# Reading a Helical Minibinder Against a Thermaceae Propeptide-Domain Protein

The target is a peptidase propeptide and YPEB domain protein from Thermaceae. The binder is a 68-residue minibinder made of helices.

Target sequence: MWVFLPFLLAWSLAQGPPQLTPEQTYTLAAPYLGQATLQQVYKFSYGLKPKERLLVYELRVPGVELWVEAGTRRVVLFRPKGIPKHLAEPHLPFPQVLTLVRNRYGEPWHLELKPKPKERLLVWEAKGSFGEVWLEANTGKEVLRR

Starting binder sequence: MSEEQRELLLTMLDNLLEFLEQAIRRGASESEIETARNNVRRGKQIARQQGMTDEEIERDIAEYRRRQ

The two are predicted to dock like this:
Amino acid sequence: MWVFLPFLLAWSLAQGPPQLTPEQTYTLAAPYLGQATLQQVYKFSYGLKPKERLLVYELRVPGVELWVEAGTRRVVLFRPKGIPKHLAEPHLPFPQVLTLVRNRYGEPWHLELKPKPKERLLVWEAKGSFGEVWLEANTGKEVLRR
Amino acid sequence: MSEEQRELLLTMLDNLLEFLEQAIRRGASESEIETARNNVRRGKQIARQQGMTDEEIERDIAEYRRRQ
């Protein structure tokens, strides 16, 4: 248990806050995304990919996954991605949810449209200095905060 | 346009050009190279939409890449 605490603290300090906003990350990514716009982003995430030993900004739009390496701001991954079935369910578009999260909680380093099967919900999952929040996907109503 | 936004656009353009050059260098398919060329064109369109002129784009990316 004690070994666990120092390891988690070191992980948190090593990542630091993101230097790119989701919009700036999208600017770097946009030429690769075909017809997809910021409206169709369903995942933005800043974090360490431990197997690759890369700190990245990850973006997903229907059909495409893209990573920007934080230190260099280079696109280091760009690949086809299966389109999740939950994208067909009603949900607020990414820019609208991003604005809601910023206004209510603060700047997120993770914002992802996710099914929660046990809860029978589709949510926007937001993480930031404020912790973790789930917003119901289509209404933006807060359904969990931890 | 702020200097920060201009640097972001130049970073975007350099990424696209590097990707294209690497695809050519490794002998990628004709289709893959054409996709990379299209992505460069899209990147320049984005820079124009943000307020860079064609002259600024060509001059500034050349300078950016030289100082790399």

The structures here are modelled, and every verdict on binding is a prediction computed from those models, not a laboratory measurement.

In the starting model, helix 1 of the binder does most of the touching. Its Leu8, Thr11 and Met12 lie against the target helix carrying Gln24, Thr27, Leu28 and Pro31, while Leu16 reaches the target's Pro31 and Tyr32. Asp14 forms a salt bridge with the target's Arg74, and Asn15 hydrogen-bonds to Arg74 and to the backbone of Arg73. Helix 2 adds Asn39, Arg42 and Ile46 around the target's Ala30 and Pro31. Helix 3 makes no lasting contact.

Each variant below is compared with the current lead, which at first is this starting design. Try to answer each question before reading on.

## Leucine 16 to tyrosine

Q: Would you expect leucine 16 to tyrosine, on helix 1, to loosen this binder's predicted hold on the target?

A: Yes, it is predicted to loosen, by a large margin, and the current lead stays as it was. Leu16 rests on the target's Pro31 and Tyr32. With tyrosine, the model no longer settles on a trustworthy placement, so there are no new contacts to read. Tyrosine is bulkier and carries a polar hydroxyl, and may simply not fit here.

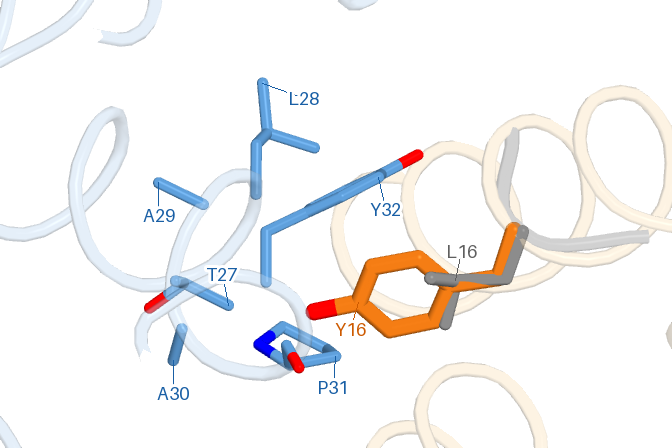
Leucine 16 to tyrosine, with the old side chain gray, the new one orange and target residues Pro31 and Tyr32 among those in blue; the variant is laid onto the earlier design's pose. Dashes in these pictures mark polar contacts in a single prediction; the text follows the consensus of the predictions, so the two can differ.

## Isoleucine 46 to leucine

Q: Indicate whether isoleucine 46 to leucine, on helix 2, raises, lowers, or preserves predicted binding to the target.

A: Lowers it, and the predicted drop is large; the mutation is not kept. Ile46 sits against the target's Ala30 and Pro31. Leu46 touches the target's Pro80 instead, and the whole binder shifts. The two side chains are equally greasy and equal in size, so the difference in shape is the likelier reason.

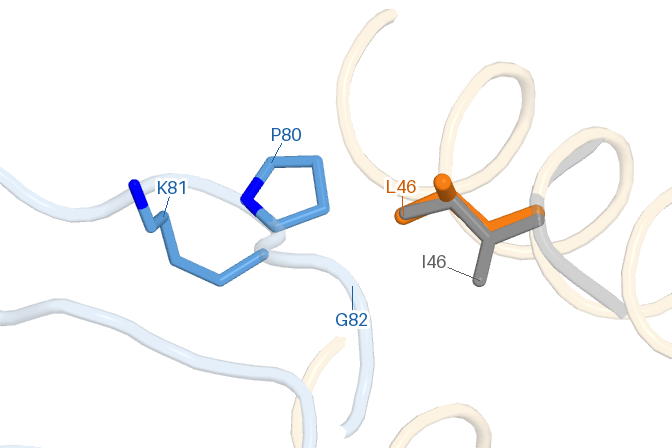
Isoleucine 46 to leucine near target residues Pro80, Lys81 and Gly82, with the old binder laid onto the new pose.

## Glutamate 18 to isoleucine, with tyrosine 64 to phenylalanine

Q: Could glutamate 18 to isoleucine on helix 1, together with tyrosine 64 to phenylalanine on helix 3, cost the binder some of its predicted grip on the target?

A: No, the grip is predicted to tighten, and this pair becomes the current lead. The contacts do not explain why: residue 18 only grazes the target's Arg74 before and after, and residue 64 meets nothing on the target either way. Since the mutations arrive together, neither can be given the credit.

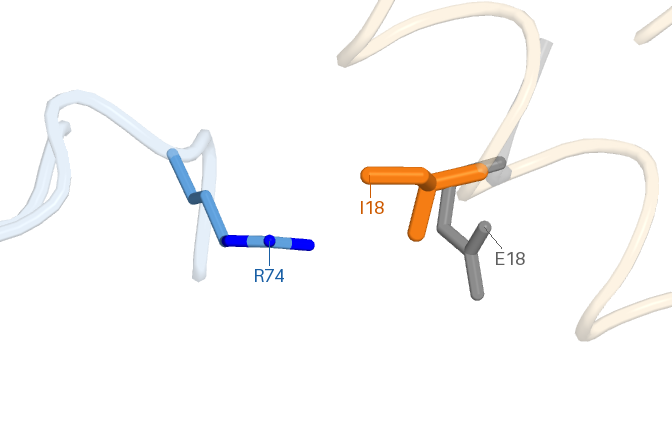
Glutamate 18 to isoleucine, with target residue Arg74.

## Glycine 43 to alanine

Q: Would you expect glycine 43 to alanine, on helix 2, to loosen this binder's predicted hold on the target?

A: Yes, it loosens greatly in the prediction, and the current lead keeps its glycine. Gly43 lies close to the target's Pro31 with only slight contact. The alanine variant has no reliable modelled placement. Alanine adds just one methyl group, so a plausible reading is that this spot has little room to spare.

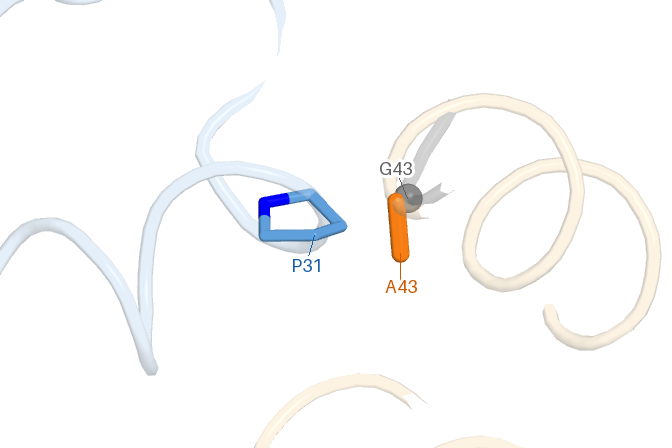
Glycine 43 to alanine, with target residue Pro31 and the variant laid onto the earlier design's pose.

## Phenylalanine 19 to leucine

Q: Indicate whether phenylalanine 19 to leucine, on helix 1, raises, lowers, or preserves predicted binding to the target.

A: Lowers it, by a wide predicted margin, so phenylalanine stays in the current lead. The contacts alone would not suggest this. Phe19 only brushes the target's Tyr32, whereas Leu19 rests more firmly on it. The loss of an aromatic ring beside a tyrosine may matter, but that is a guess.

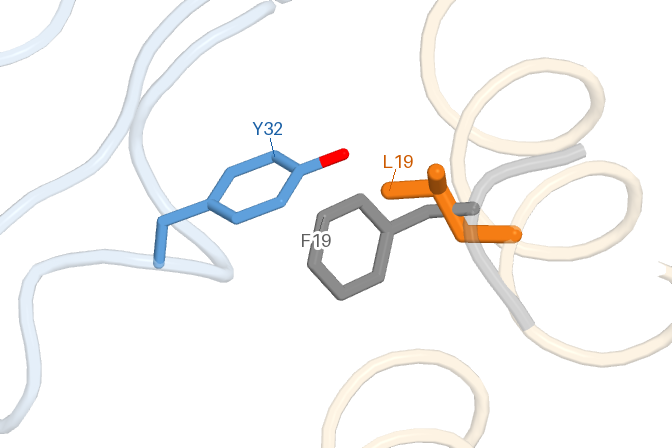
Phenylalanine 19 to leucine, with target residue Tyr32.

## Asparagine 39 to isoleucine

Q: Could asparagine 39 to isoleucine, on helix 2, cost the binder some of its predicted grip on the target?

A: No, the grip is predicted to tighten, and isoleucine 39 joins the current lead. Asn39 makes only light contact with the target's Pro31 and Tyr32; Ile39 sits snugly against both. Phe19 also now contacts the target's Tyr32 and Phe78. A greasy side chain probably suits this largely nonpolar patch better than a polar amide.

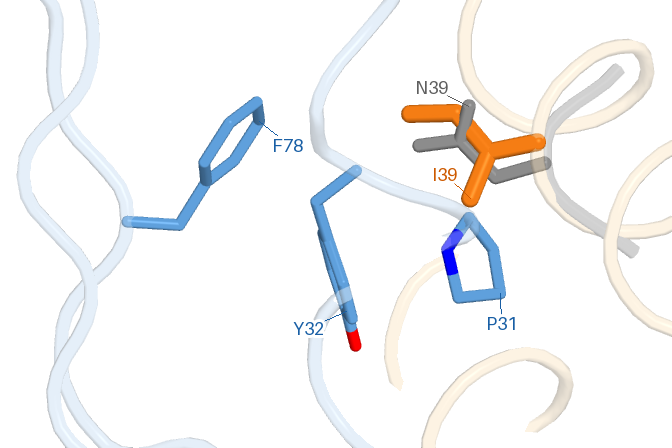
Asparagine 39 to isoleucine, with target residues Pro31, Tyr32 and Phe78.

## Asparagine 15 to tryptophan, with isoleucine 39 to methionine

Q: Would you expect asparagine 15 to tryptophan on helix 1, together with isoleucine 39 to methionine on helix 2, to loosen this binder's predicted hold on the target?

A: Yes, it loosens by a large predicted margin, and neither mutation is kept. Asn15 hydrogen-bonds to the target's Arg74 and to the backbone of Arg73, while Ile39 covers Pro31 and Tyr32. The variant yields no dependable placement. Tryptophan cannot replace asparagine's amide, which may contribute, but the pair cannot be separated.

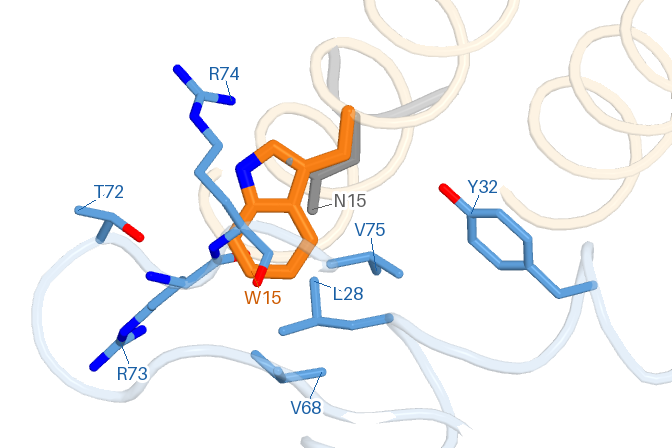
Asparagine 15 to tryptophan, with target residues including Arg73, Arg74 and Val75 and the variant laid onto the earlier design's pose.

## Glycine 43 to alanine, on the updated lead

Q: Indicate whether glycine 43 to alanine, now beside isoleucine 39, raises, lowers, or preserves predicted binding to the target.

A: Lowers it, again by a large predicted margin, and glycine remains in the current lead. Gly43 still just grazes the target's Pro31, and the alanine variant again lacks a confident placement. The same tight-space reading applies, as an inference.

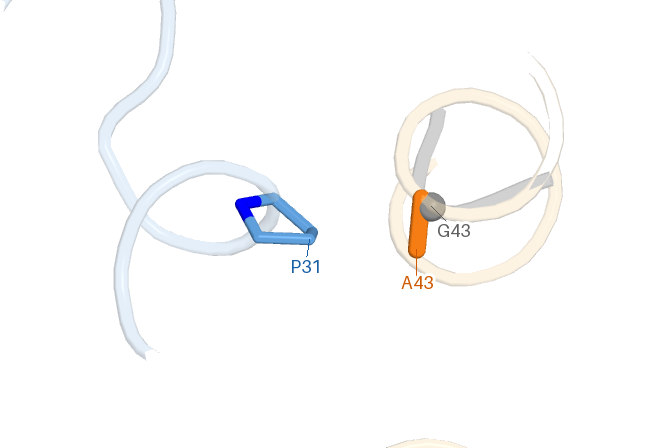
Glycine 43 to alanine on the updated lead, with target residue Pro31 and the variant laid onto the earlier design's pose.

## Phenylalanine 19 to leucine, on the updated lead

Q: Could phenylalanine 19 to leucine, tried on the updated lead, cost the binder some of its predicted grip on the target?

A: Yes, the grip is predicted to loosen, plainly though not drastically, and the current lead is unchanged. Phe19 now rests on the target's Tyr32 and Phe78; Leu19 only skims Tyr32. Losing an aromatic ring next to two aromatic target residues is a likely reason, and it is compatible with the earlier result here.

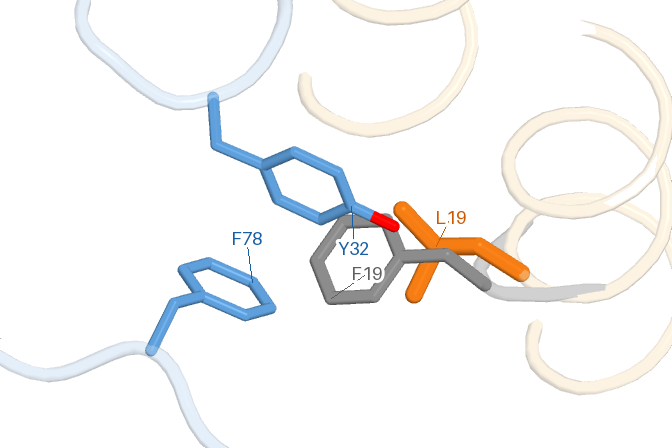
Phenylalanine 19 to leucine on the updated lead, with target residues Tyr32 and Phe78.

## Aspartate 14 to alanine

Q: Would you expect aspartate 14 to alanine, on helix 1, to loosen this binder's predicted hold on the target?

A: Yes, it loosens greatly in the prediction, and aspartate stays. Asp14 forms a salt bridge with the target's Arg74. Alanine has no charge with which to do so, and the model finds no reliable placement for the variant. Loss of that charge pairing is the probable cause.

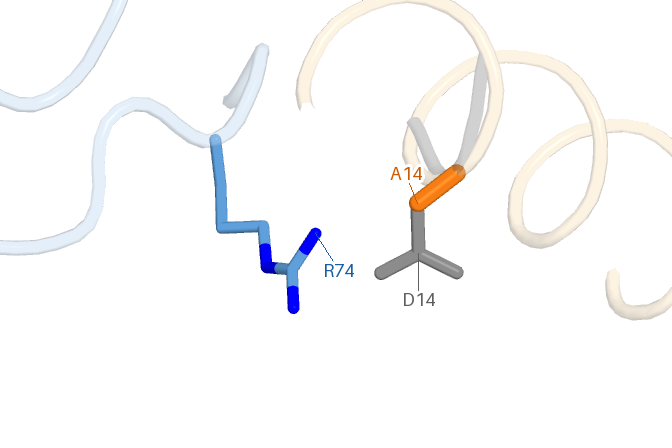
Aspartate 14 to alanine, with target residue Arg74 and the variant laid onto the earlier design's pose.

## Glutamate 4 to methionine

Q: Indicate whether glutamate 4 to methionine, near the start of helix 1, raises, lowers, or preserves predicted binding to the target.

A: Preserves it, more or less, in the prediction, and the current lead keeps glutamate. Glu4 hydrogen-bonds to the target's Gln24, while Met4 only grazes that residue. The bond therefore seems to add little to the predicted hold.

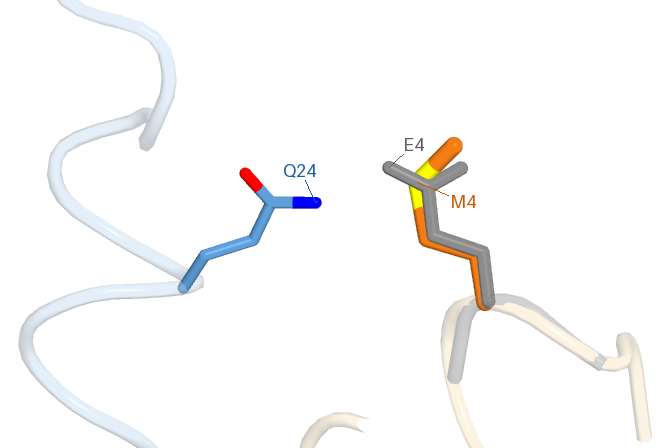
Glutamate 4 to methionine, with target residue Gln24.

## Aspartate 54 to serine

Q: Could aspartate 54 to serine, on helix 3, cost the binder some of its predicted grip on the target?

A: No, the predicted grip stays about as before, and the mutation is not carried forward. Neither Asp54 nor Ser54 has a lasting contact with the target, which fits the small effect.

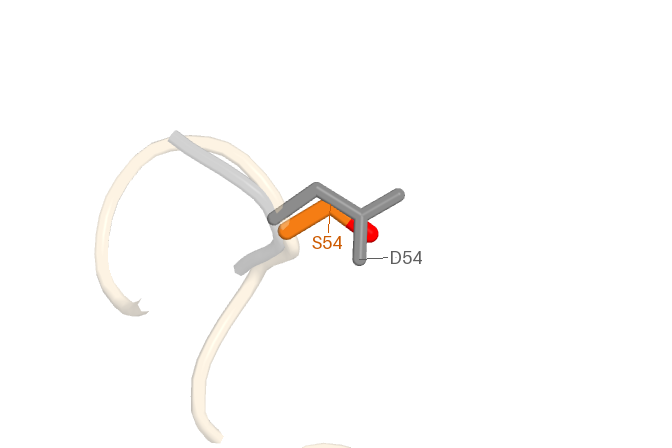
Aspartate 54 to serine, with no target residue close enough to be drawn.

## Glycine 43 to phenylalanine

Q: Would you expect glycine 43 to phenylalanine, on helix 2, to loosen this binder's predicted hold on the target?

A: Yes, it loosens by a large predicted margin, and the current lead stays put. Gly43 lies lightly against the target's Pro31. Phenylalanine is far larger, and its variant has no trustworthy placement. Like the alanine results, this is consistent with a shortage of space.

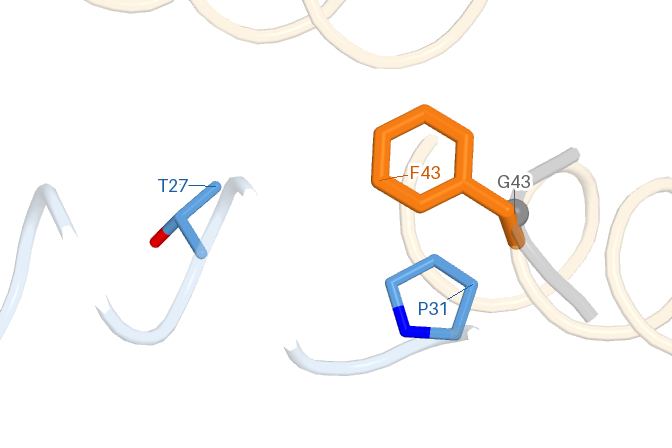
Glycine 43 to phenylalanine, with target residues Thr27 and Pro31 and the variant laid onto the earlier design's pose.

## Serine 31 to glutamate, with arginine 48 to lysine

Q: Indicate whether serine 31 to glutamate and arginine 48 to lysine, both on helix 2, together raise, lower, or preserve predicted binding to the target.

A: They preserve it, to within a small predicted difference, and neither is kept. Both positions lack steady contact with the target before and after the change, so the interface has little reason to respond.

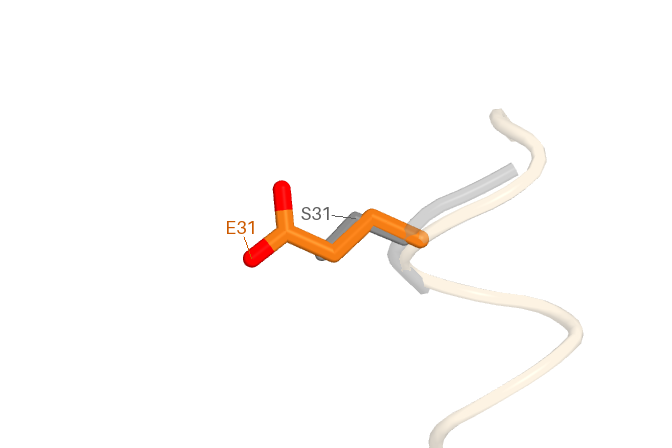
Serine 31 to glutamate, with no target residue close enough to be drawn.

## Leucine 16 to threonine

Q: Could leucine 16 to threonine, on helix 1, cost the binder some of its predicted grip on the target?

A: No, the grip is predicted to tighten, and threonine 16 enters the current lead. Thr16 still covers the target's Pro31 and Tyr32, as Leu16 did. The backbones of residues 15 and 16 also gain hydrogen bonds to Tyr32. Threonine's smaller size may allow this closer approach, which would also fit the poor result with bulky tyrosine.

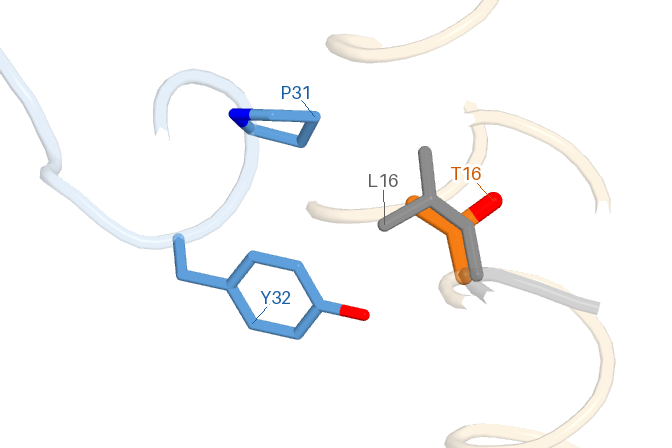
Leucine 16 to threonine, with target residues Pro31 and Tyr32.

## Phenylalanine 19 to methionine, with arginine 42 to isoleucine

Q: Would you expect phenylalanine 19 to methionine on helix 1, together with arginine 42 to isoleucine on helix 2, to loosen this binder's predicted hold on the target?

A: Yes, it loosens by a large predicted margin, and both original residues stay. Phe19 rests on the target's Tyr32 and Phe78, and Arg42 on Pro31 and Gly34. The variant has no confident placement. It removes an aromatic ring and a positive charge at once, so the blame cannot be divided.

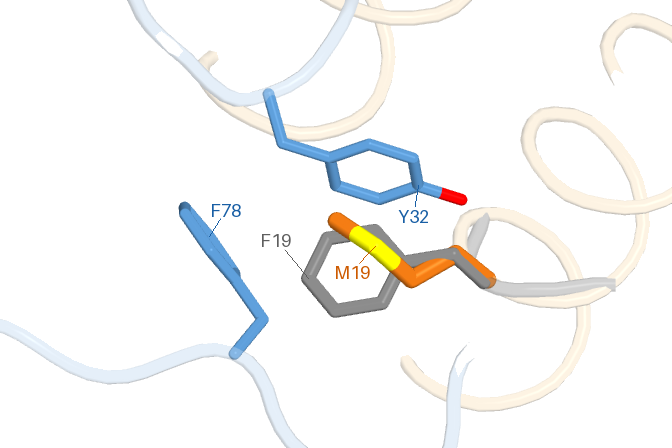
Phenylalanine 19 to methionine, with target residues Tyr32 and Phe78 and the variant laid onto the earlier design's pose.

## Aspartate 14 to alanine, with threonine 16 in place

Q: Indicate whether aspartate 14 to alanine, now beside threonine 16, raises, lowers, or preserves predicted binding to the target.

A: Lowers it, once more by a large predicted margin, so aspartate is retained. The salt bridge to the target's Arg74 is still present in the current lead, and alanine still cannot form it. No reliable placement emerges, and the missing charge remains the likely reason.

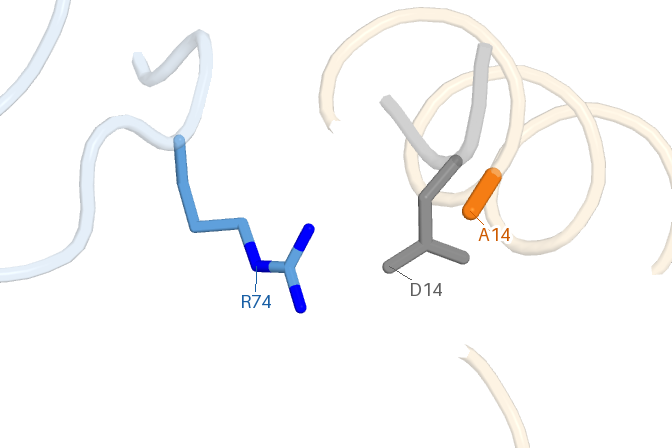
Aspartate 14 to alanine beside threonine 16, with target residue Arg74 and the variant laid onto the earlier design's pose.

## Methionine 12 to isoleucine

Q: Could methionine 12 to isoleucine, on helix 1, cost the binder some of its predicted grip on the target?

A: Yes, the grip is predicted to loosen greatly, and methionine stays. Met12 lies on the target's Leu28 and Pro31; Ile12 keeps both and adds Thr27. However, the binder shifts, and Glu4 loses its bond to Gln24, Asp14 its salt bridge to Arg74, and Asn15 its bond to Arg74. Those polar losses probably outweigh the local gain.

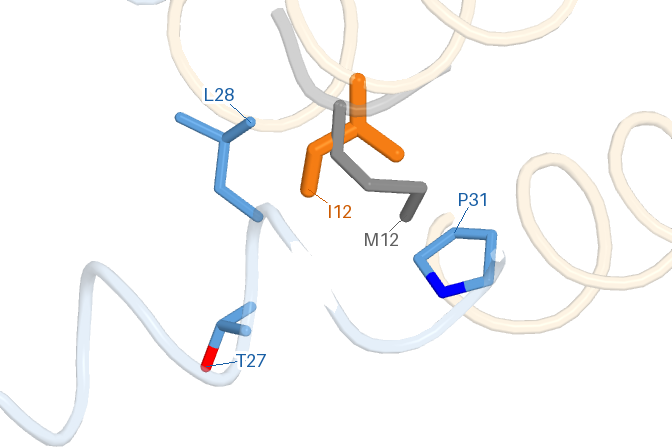
Methionine 12 to isoleucine, with target residues Thr27, Leu28 and Pro31.

## Isoleucine 39 to tryptophan

Q: Would you expect isoleucine 39 to tryptophan, on helix 2, to loosen this binder's predicted hold on the target?

A: Yes, it loosens by a large predicted margin, and isoleucine remains. Ile39 touches the target's Pro31, Tyr32 and Phe78. Tryptophan is also greasy but much larger, and the model cannot place the variant with confidence. Excess size is a reasonable suspicion.

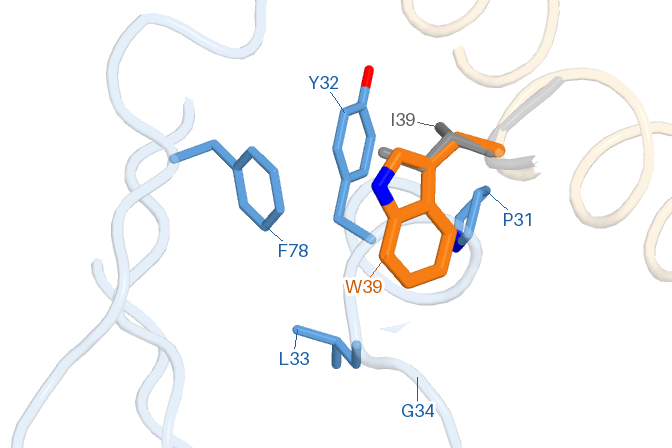
Isoleucine 39 to tryptophan, with target residues including Pro31, Tyr32 and Phe78 and the variant laid onto the earlier design's pose.

## The final design

The strongest predicted design is the lead that carries isoleucine 18, phenylalanine 64, isoleucine 39 and threonine 16. Its predicted improvement over the starting design is large, and its modelled interface is confident.

Final binder sequence: MSEEQRELLLTMLDNTLIFLEQAIRRGASESEIETARNIVRRGKQIARQQGMTDEEIERDIAEFRRRQ

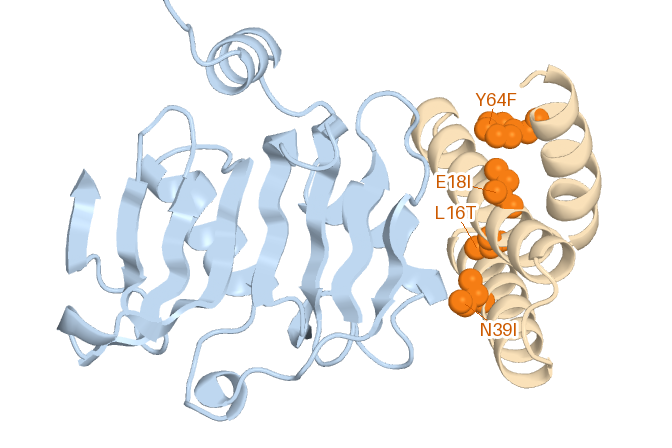
The whole final complex, with the target pale blue, the binder pale orange and the side chains that differ from the start shown as orange spheres.

## What this target wants from a binder

The predictions favor a two-helix grip centered on the target's Pro31 and Tyr32, anchored at one side by Arg74. At position 14, keep a negative charge to pair with that arginine. Asn15 bonds to the same loop and is worth keeping, though its replacement was tested only alongside another mutation.

Around Pro31, Tyr32 and Phe78, the predictions favor an aromatic phenylalanine at 19, a medium-sized greasy isoleucine at 39 and a compact threonine at 16. Avoid tyrosine at 16 and tryptophan at 39. Keep methionine at 12 and isoleucine at 46, since even similar greasy replacements shift the pose and weaken the prediction. Leave glycine at 43, where both a small and a large side chain fare badly. Arg42 touches Pro31 and Gly34, but its own importance is not isolated.

Glu4 appears replaceable despite its hydrogen bond, and positions that do not touch the target, such as 54, offer little leverage. The gain from changing residues 18 and 64 together remains unexplained, so it is better kept as a pair than turned into a rule.